The target was an HTH arsR-type domain-containing protein from Rhodobacterales: MKHESHSPEDVDVFASQFAALGSEHRLSVLRTLVRAGPEGLSIGALGERCGITGSTLTHHMKILAAAGLVTQEKQGRSIICVAAEMDVMRALSDYLLSECCADCPTEKDADHG

The starting nanobody, numbered sequentially like the target, was: EVQLVESGGGLVQPGRSLTLSCAASGFTLSLRPTGWYRQAPGKQRELVAAIFQRQINYIDSVRGRFTISRDNAKNSIYLQMNSLRPEDTALYYCARGKTGNINSEDYDYWGQGTQVTVSS

The two are predicted to dock like this:
């Protein structure tokens, strides 16, 4: 009987990611980056859009990056912030939503009428 | 259980190329940093290349010659090694990182390794 869509080794990643998202500020930062798409935003533009700037934004970005939900890349003189790729985001949500009712009582509908 | 199985090593002449493969099982490779370490006789393991999402890092001595890549459908990573030199001779290990930070030095699983020998 299979109840998992992911290996036990993936669960610690998902736990870290959900913990990182247990903040209104970090949810806002991540959603802002998701909406910006793969080109991302400079750290200054991110701050302007989400209303979180300075050392507070830097702190939240470090937490999100350690969880693998964002990356930062130096491009010339700018630091560009990008949300994790969609397959990472989908895996996180699918962990909660997949296998809905896998352990629900089944009817005797398995073709034995 | 986590498994990392390397392949593709061999004996080659200087200036030639090799492609190493690492097949991962027991975890989803794209969710963690992964990479290649190497260990020459009598030396410590050193990180050669790492990949996580769109981030890629190399040590300076291989930059421009080696290319790491990932195939999520096969749950595998690869190391294309061009312009091989005798100092690239080493046992090459595939490794998995513990956190989402590609710059972290916390790698918690290694395969058994595949030998690369570069000599005339």
């Amino acid at each position: 009987m299979k109840h998992e869509s992911h290996s036990p080794e993936d669960v610690d990643v998902f736990a870290s990611q959900f913990a990182a998202l247990g903040s209104e500020h970090r949810l806002s930062v991540l959603r802002t980056l998701v909406r910006a798409g793969p080109e991302g935003l400079s750290i200054g533009a991110l701050g302007e859009r989400c209303g979180i700037t300075g050392s507070t934004l830097t702190h939240h970005m470090k937490i999100l990056a350690a969880a693998g939900l964002v990356t930062q890349e130096k491009q010339g003189r700018s630091i560009i912030c990008v949300a994790a790729e969609m397959d990472v985001m989908r895996a996180l949500s699918d962990y909660l939503l997949s296998e809905c009712c896998a352990d629900c009582p089944t009817e005797k509908d398995a073709d034995h009428g | 259980e986590v498994q990392l199985v390397e392949s593709g090593g061999g004996l080659v002449q200087p200036g030639r190329s090799l492609t190493l493969s690492c097949a991962a099982s027991g975890f989803t490779l794209s969710l963690r940093p992964t990479g290649w370490y190497r260990q020459a006789p009598g030396k410590q393991r050193e990180l050669v290349a790492a990949i996580f999402q769109r981030q890629i890092n190399y040590i300076d001595s291989v930059r421009g010659r080696f290319t790491i890549s990932r195939d999520n459908a096969k749950n595998s990573i690869y190391l294309q090694m061009n312009s091989l030199r005798p100092e690239d001779t080493a046992l090459y290990y595939c490794a998995r990182g513990k956190t989402g930070n590609i710059n972290s030095e916390d790698y918690d699983y290694w395969g058994q390794g595949t030998q690369v020998t570069v000599s005339s």

The structures and effects described here were all computed predictions, with no experiment behind them.

Our first mutant carried p.Ser30Phe in CDR1, where serine only grazed target Val88. As a result of the swap, predicted affinity rose sharply, and this became the parent. The ring lay against target Asp87, Val88 and Ala91, probably burying helix surface that serine had left open.

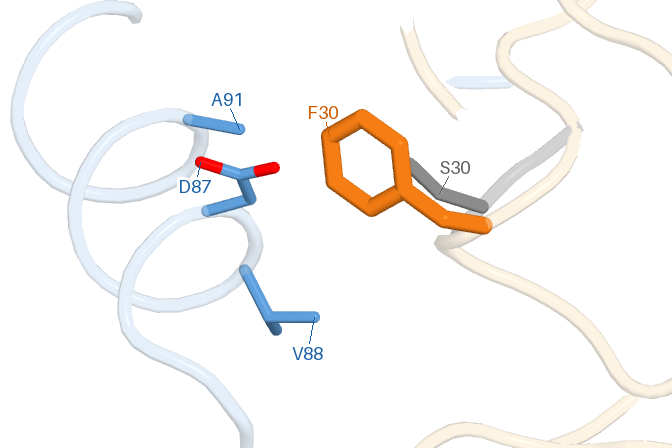
The p.Ser30Phe swap, old side chain gray and new orange, with target Asp87, Val88 and Ala91 in blue. These views use one predicted model apiece and draw its polar contacts as dashes; the text follows the consensus of the predictions, so the two can differ.

Next came p.Arg32Gly and p.Arg54Asp. Arg32 had a salt bridge to target Glu9 and touched Val13; Arg54, in CDR2, hydrogen-bonded to the target's Ala83 backbone and touched Glu85. When both swaps entered the parent, predicted binding declined steeply. Gly32 made no lasting contact, and Asp54 bonded to target Thr71 instead. Trading two positive charges for a negative one likely suited this acidic surface poorly.

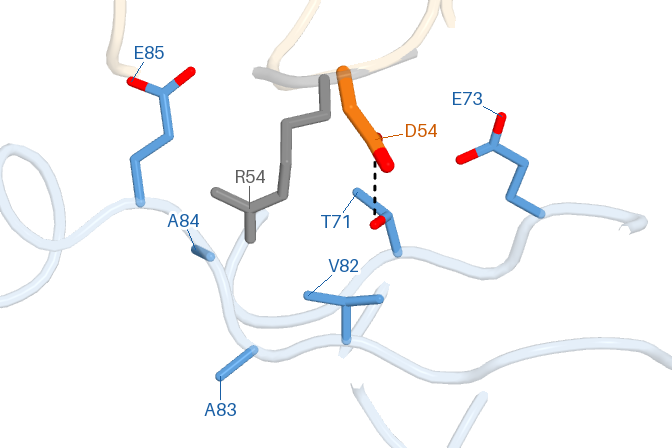
Here is p.Arg54Asp, with target Thr71, Ala83 and Glu85.

In CDR3, Gly100 shared a backbone hydrogen bond with target Ala66, while Asn101 had no stable partner. Then came p.Gly100Ala with p.Asn101Asp: predicted binding improved over the parent, and both were carried forward. Ala100 merely brushed target residues Ala65 to Gly68, and Asp101 stayed unengaged, so the contacts left the gain unexplained.

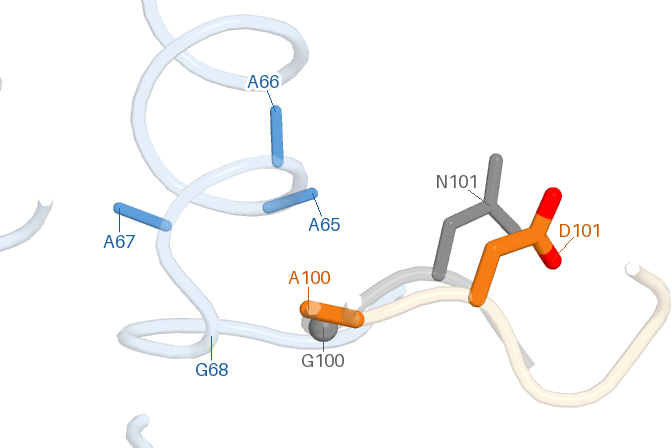
The p.Gly100Ala and p.Asn101Asp swaps, with target Ala65 to Gly68.

The following mutant combined p.Gln53Tyr and p.Gln55Thr in CDR2. Gln53 had bonded to the target backbone at Gly68 and Glu85 and touched Ala84; Gln55 rested on target Thr71. As a result of the pair, predicted affinity fell sharply. Tyr53 touched more residues but lost the Glu85 bond, and Thr55 only skimmed target Glu73. The bulky ring or the shorter reach at 55 may have been responsible.

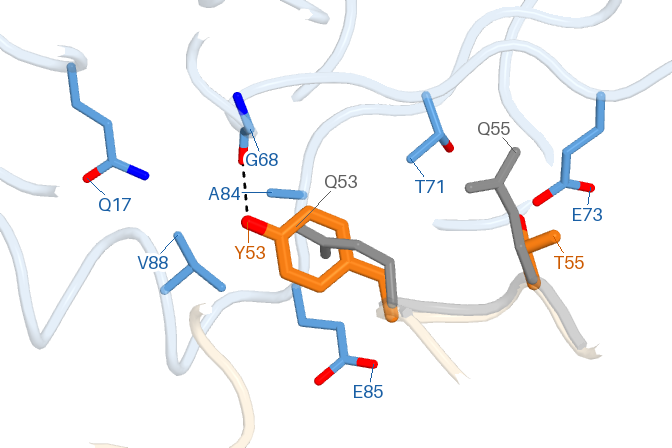
The p.Gln53Tyr and p.Gln55Thr swaps, with target Gly68, Thr71, Glu73 and Glu85.

The same glutamine changed in p.Gln53Asn, alongside p.Ile56Thr at a position without regular target contact. When these entered the parent, modelled binding held steady, and neither was kept. Asn53 retained the bond to target Glu85 and met Thr71 and Ala84, while Thr56 stayed unengaged. A shorter amide apparently sufficed.

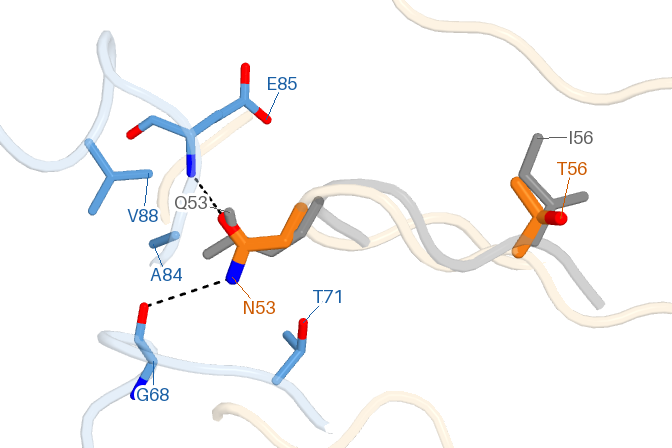
The p.Gln53Asn and p.Ile56Thr swaps, with target Thr71, Ala84 and Glu85.

Another mutant changed Gln53 together with the lightly touching Ala100. This was p.Gln53Asn with p.Ala100Leu: predicted binding stayed level with the parent. Here Asn53 bonded to target Gly68 rather than Glu85, and Leu100 reached target Val13 and Ala67. The added nonpolar contact seemed to bring little, unless the swaps offset each other.

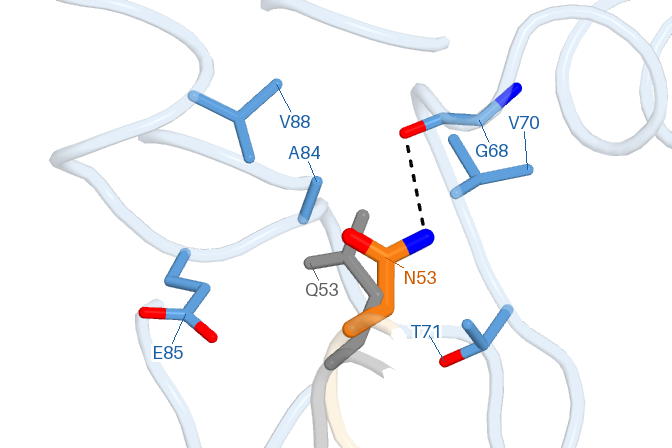
Here is p.Gln53Asn, with target Gly68, Thr71 and Ala84.

Then p.Ala100Lys alone replaced that alanine beside target Ala65 to Gly68. As a result, computed affinity decreased. Lysine hydrogen-bonded to target Ser16 and lay along Ala66, Ala67 and Gly68. Those contacts perhaps failed to repay the cost of drawing a charge partly out of water.

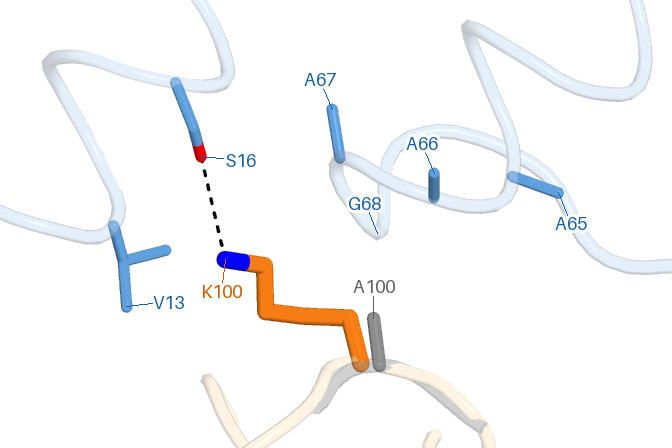
The p.Ala100Lys swap, with target Ser16 and Ala65 to Gly68.

Back in CDR1 came p.Phe27Leu and p.Leu31Arg. Phe27 had leaned on target Glu9, and Leu31 on target Asp10, Phe14 and Val88. When the pair was introduced, predicted binding declined drastically. The nanobody could not be placed reliably, leaving no new contacts to read. Putting a charge into Leu31's largely hydrophobic site was a plausible cause.

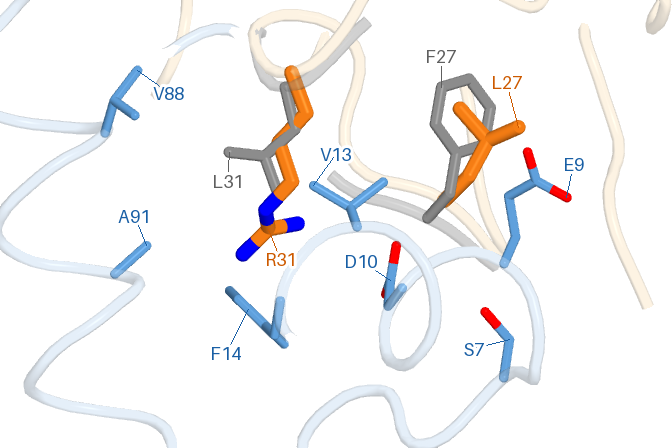
The p.Phe27Leu and p.Leu31Arg swaps, with target Glu9, Phe14 and Val88.

That leucine changed again, along with Arg32, the partner of target Glu9. The swaps were p.Leu31Asn and p.Arg32Tyr: predicted binding deteriorated greatly versus the parent. Again no trustworthy arrangement emerged. Nonpolar packing and a salt bridge were probably both lost, though their shares could not be separated.

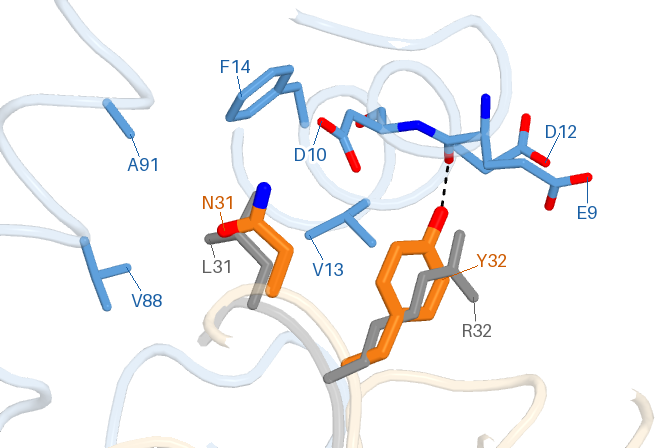
The p.Leu31Asn and p.Arg32Tyr swaps, with target Glu9, Val13 and Phe14.

Next, p.Gln53Ser shortened the glutamine that bridged the target backbone at Gly68 and Glu85. With this swap, predicted affinity held. Serine kept the Glu85 bond, and binder Phe52 settled against target Gly68. A small polar residue seemed enough here.

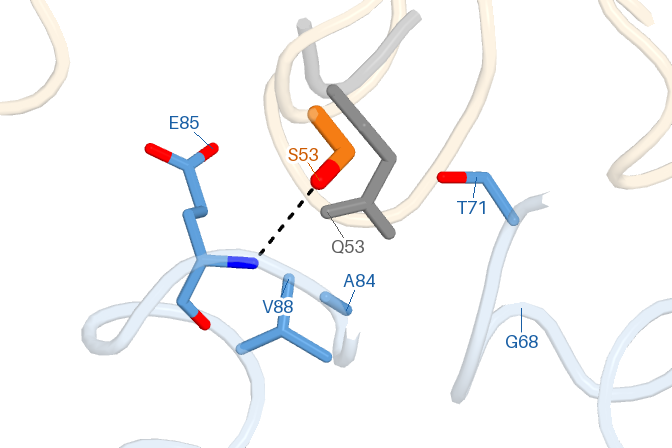
The p.Gln53Ser swap, with target Gly68, Ala84 and Glu85.

Another mutant paired p.Thr28Ala with p.Arg54Glu. Thr28 in CDR1 had hydrogen-bonded to target Asp10 through both backbone and side chain, while Arg54 engaged target Ala83 and Glu85. When these entered the parent, modelled binding dropped steeply. Ala28 kept only the backbone bond, Glu54 found no lasting partner, and the nanobody shifted. Repulsion from target Glu85 may have compounded the lost bonds.

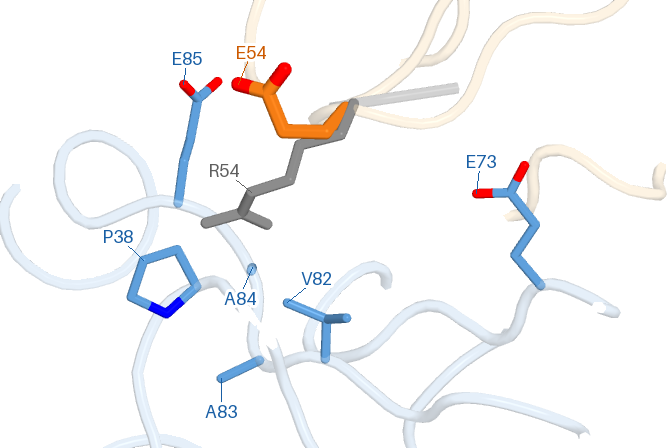
Here is p.Arg54Glu, with target Glu73, Ala83 and Glu85.

That threonine, with its two bonds to target Asp10, then changed alone in p.Thr28Lys: predicted binding held steady versus the parent. Lysine preserved the backbone bond, formed a salt bridge with Asp10 and reached target Ala91. One favorable polar contact had apparently replaced another.

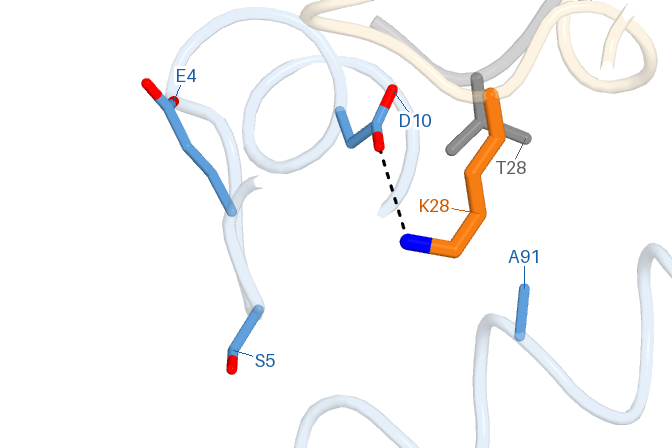
The p.Thr28Lys swap, with target Asp10 and Ala91.

Then p.Phe30Asn and p.Arg32Ser replaced the ring on the target's Val88 helix and the arginine at target Glu9. As a result, expected affinity decreased markedly. Asn30 hydrogen-bonded to target Asp87, while Ser32 made no consistent contact. The new bond was probably a poor substitute for the ring's packing and the salt bridge.

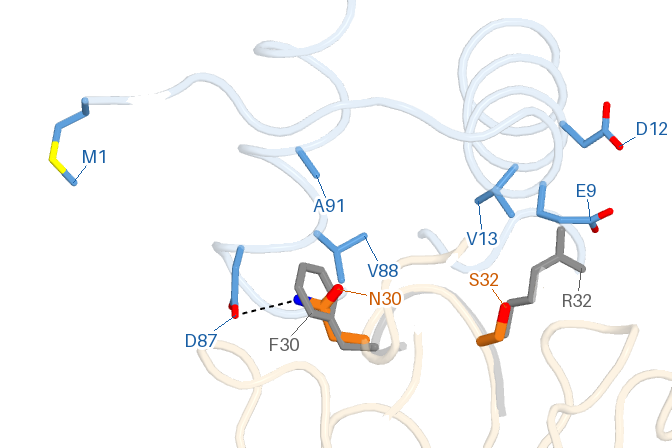
The p.Phe30Asn and p.Arg32Ser swaps, with target Glu9, Asp87 and Val88.

With p.Thr28Arg and p.Arg54Ile, we returned to the residues bonded to target Asp10 and Ala83. When both were introduced, predicted binding declined. Arg28 kept the backbone bond to Asp10 without forming a salt bridge, and Ile54 lay against target Glu73 and Val82. That packing likely could not replace the lost hydrogen bonds.

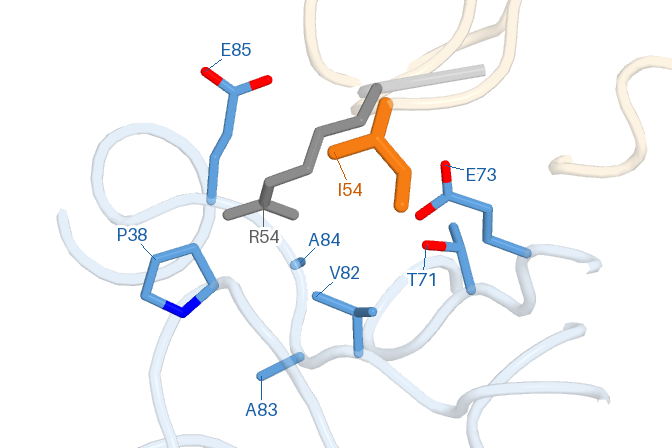
Here is p.Arg54Ile, with target Glu73, Val82 and Ala83.

Phe52 in CDR2 only grazed target Gly68, as Tyr109 in CDR3 did target Glu9. The swaps here were p.Phe52Trp and p.Tyr109Ala: predicted binding improved over the parent, and this mutant took its place. Trp52 rested on Gly68, Ala109 had no stable contact, and binder Gln55 gained target Glu73, although binder Arg32 and Gln53 each lost a bond to the target backbone. The larger ring may have better covered the backbone that glycine leaves exposed, but neither swap was tried alone.

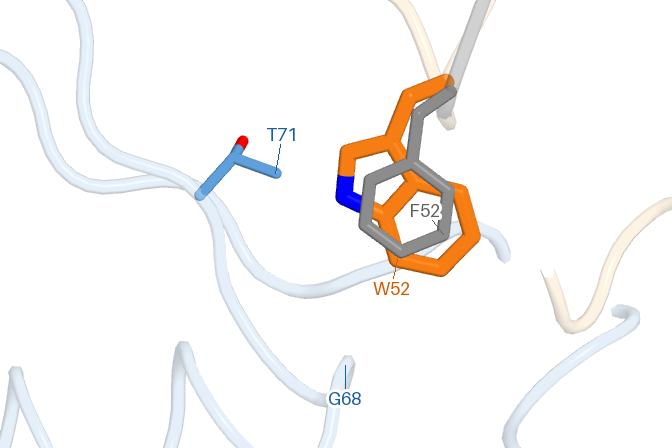
Here is p.Phe52Trp, with target Gly68 and Thr71.

In that parent, p.Gln55Leu replaced a glutamine touching target Thr71 and Glu73 and bonded to the Gln72 backbone. After the swap, predicted affinity held, and the parent stayed. Leucine kept the packing without the bond, suggesting that reach mattered more than polarity along this strand.

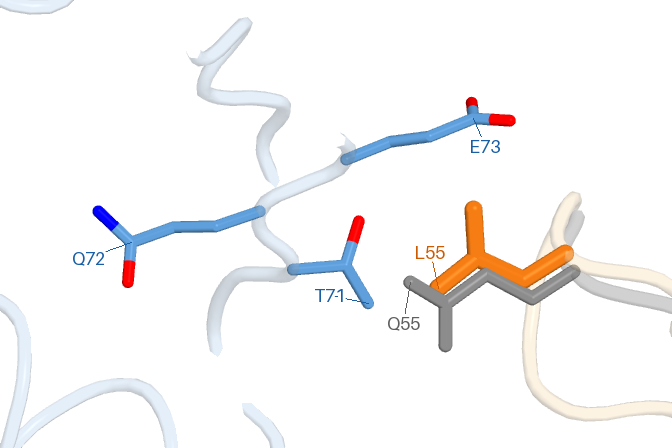
The p.Gln55Leu swap, with target Thr71, Gln72 and Glu73.

The best design overall, predicted to bind far better than the start, carried p.Ser30Phe, p.Phe52Trp, p.Gly100Ala, p.Asn101Asp and p.Tyr109Ala: EVQLVESGGGLVQPGRSLTLSCAASGFTLFLRPTGWYRQAPGKQRELVAAIWQRQINYIDSVRGRFTISRDNAKNSIYLQMNSLRPEDTALYYCARGKTADINSEDYDAWGQGTQVTVSS

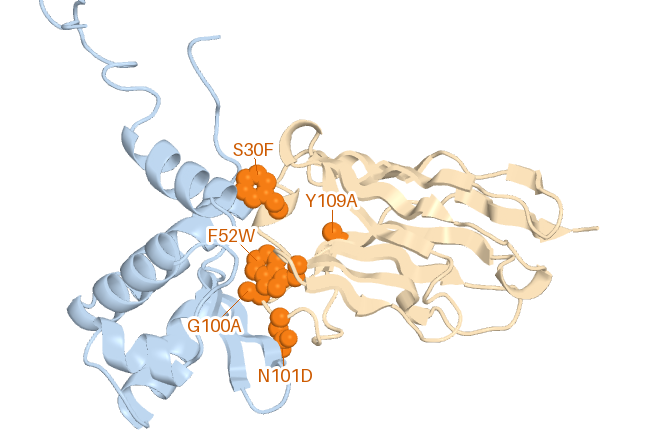
The whole final complex, target pale blue and binder pale orange, with side chains that differ from the start as orange spheres.

So what did this target want? The predictions favored hydrophobic packing flanked by positive charge. Binder Phe30 and Leu31 covered the target helices around Phe14, Val88 and Ala91. Binder Arg32 and Arg96 paired with target Glu9, while binder Arg54 and Arg70 engaged target Glu85, although Arg70 and Arg96 were never varied.

Elsewhere on the binder, the predictions favored Trp52 together with Ala109, and Ala100 together with Asp101. They accepted threonine or lysine at 28, a modest polar side chain at 53, and glutamine or leucine at 55. They argued against lysine at 100 and, from paired swaps only, against Tyr53 with Thr55, polar residues at 30 or 31, and giving up Arg32 or Arg54, especially for an acid at 54.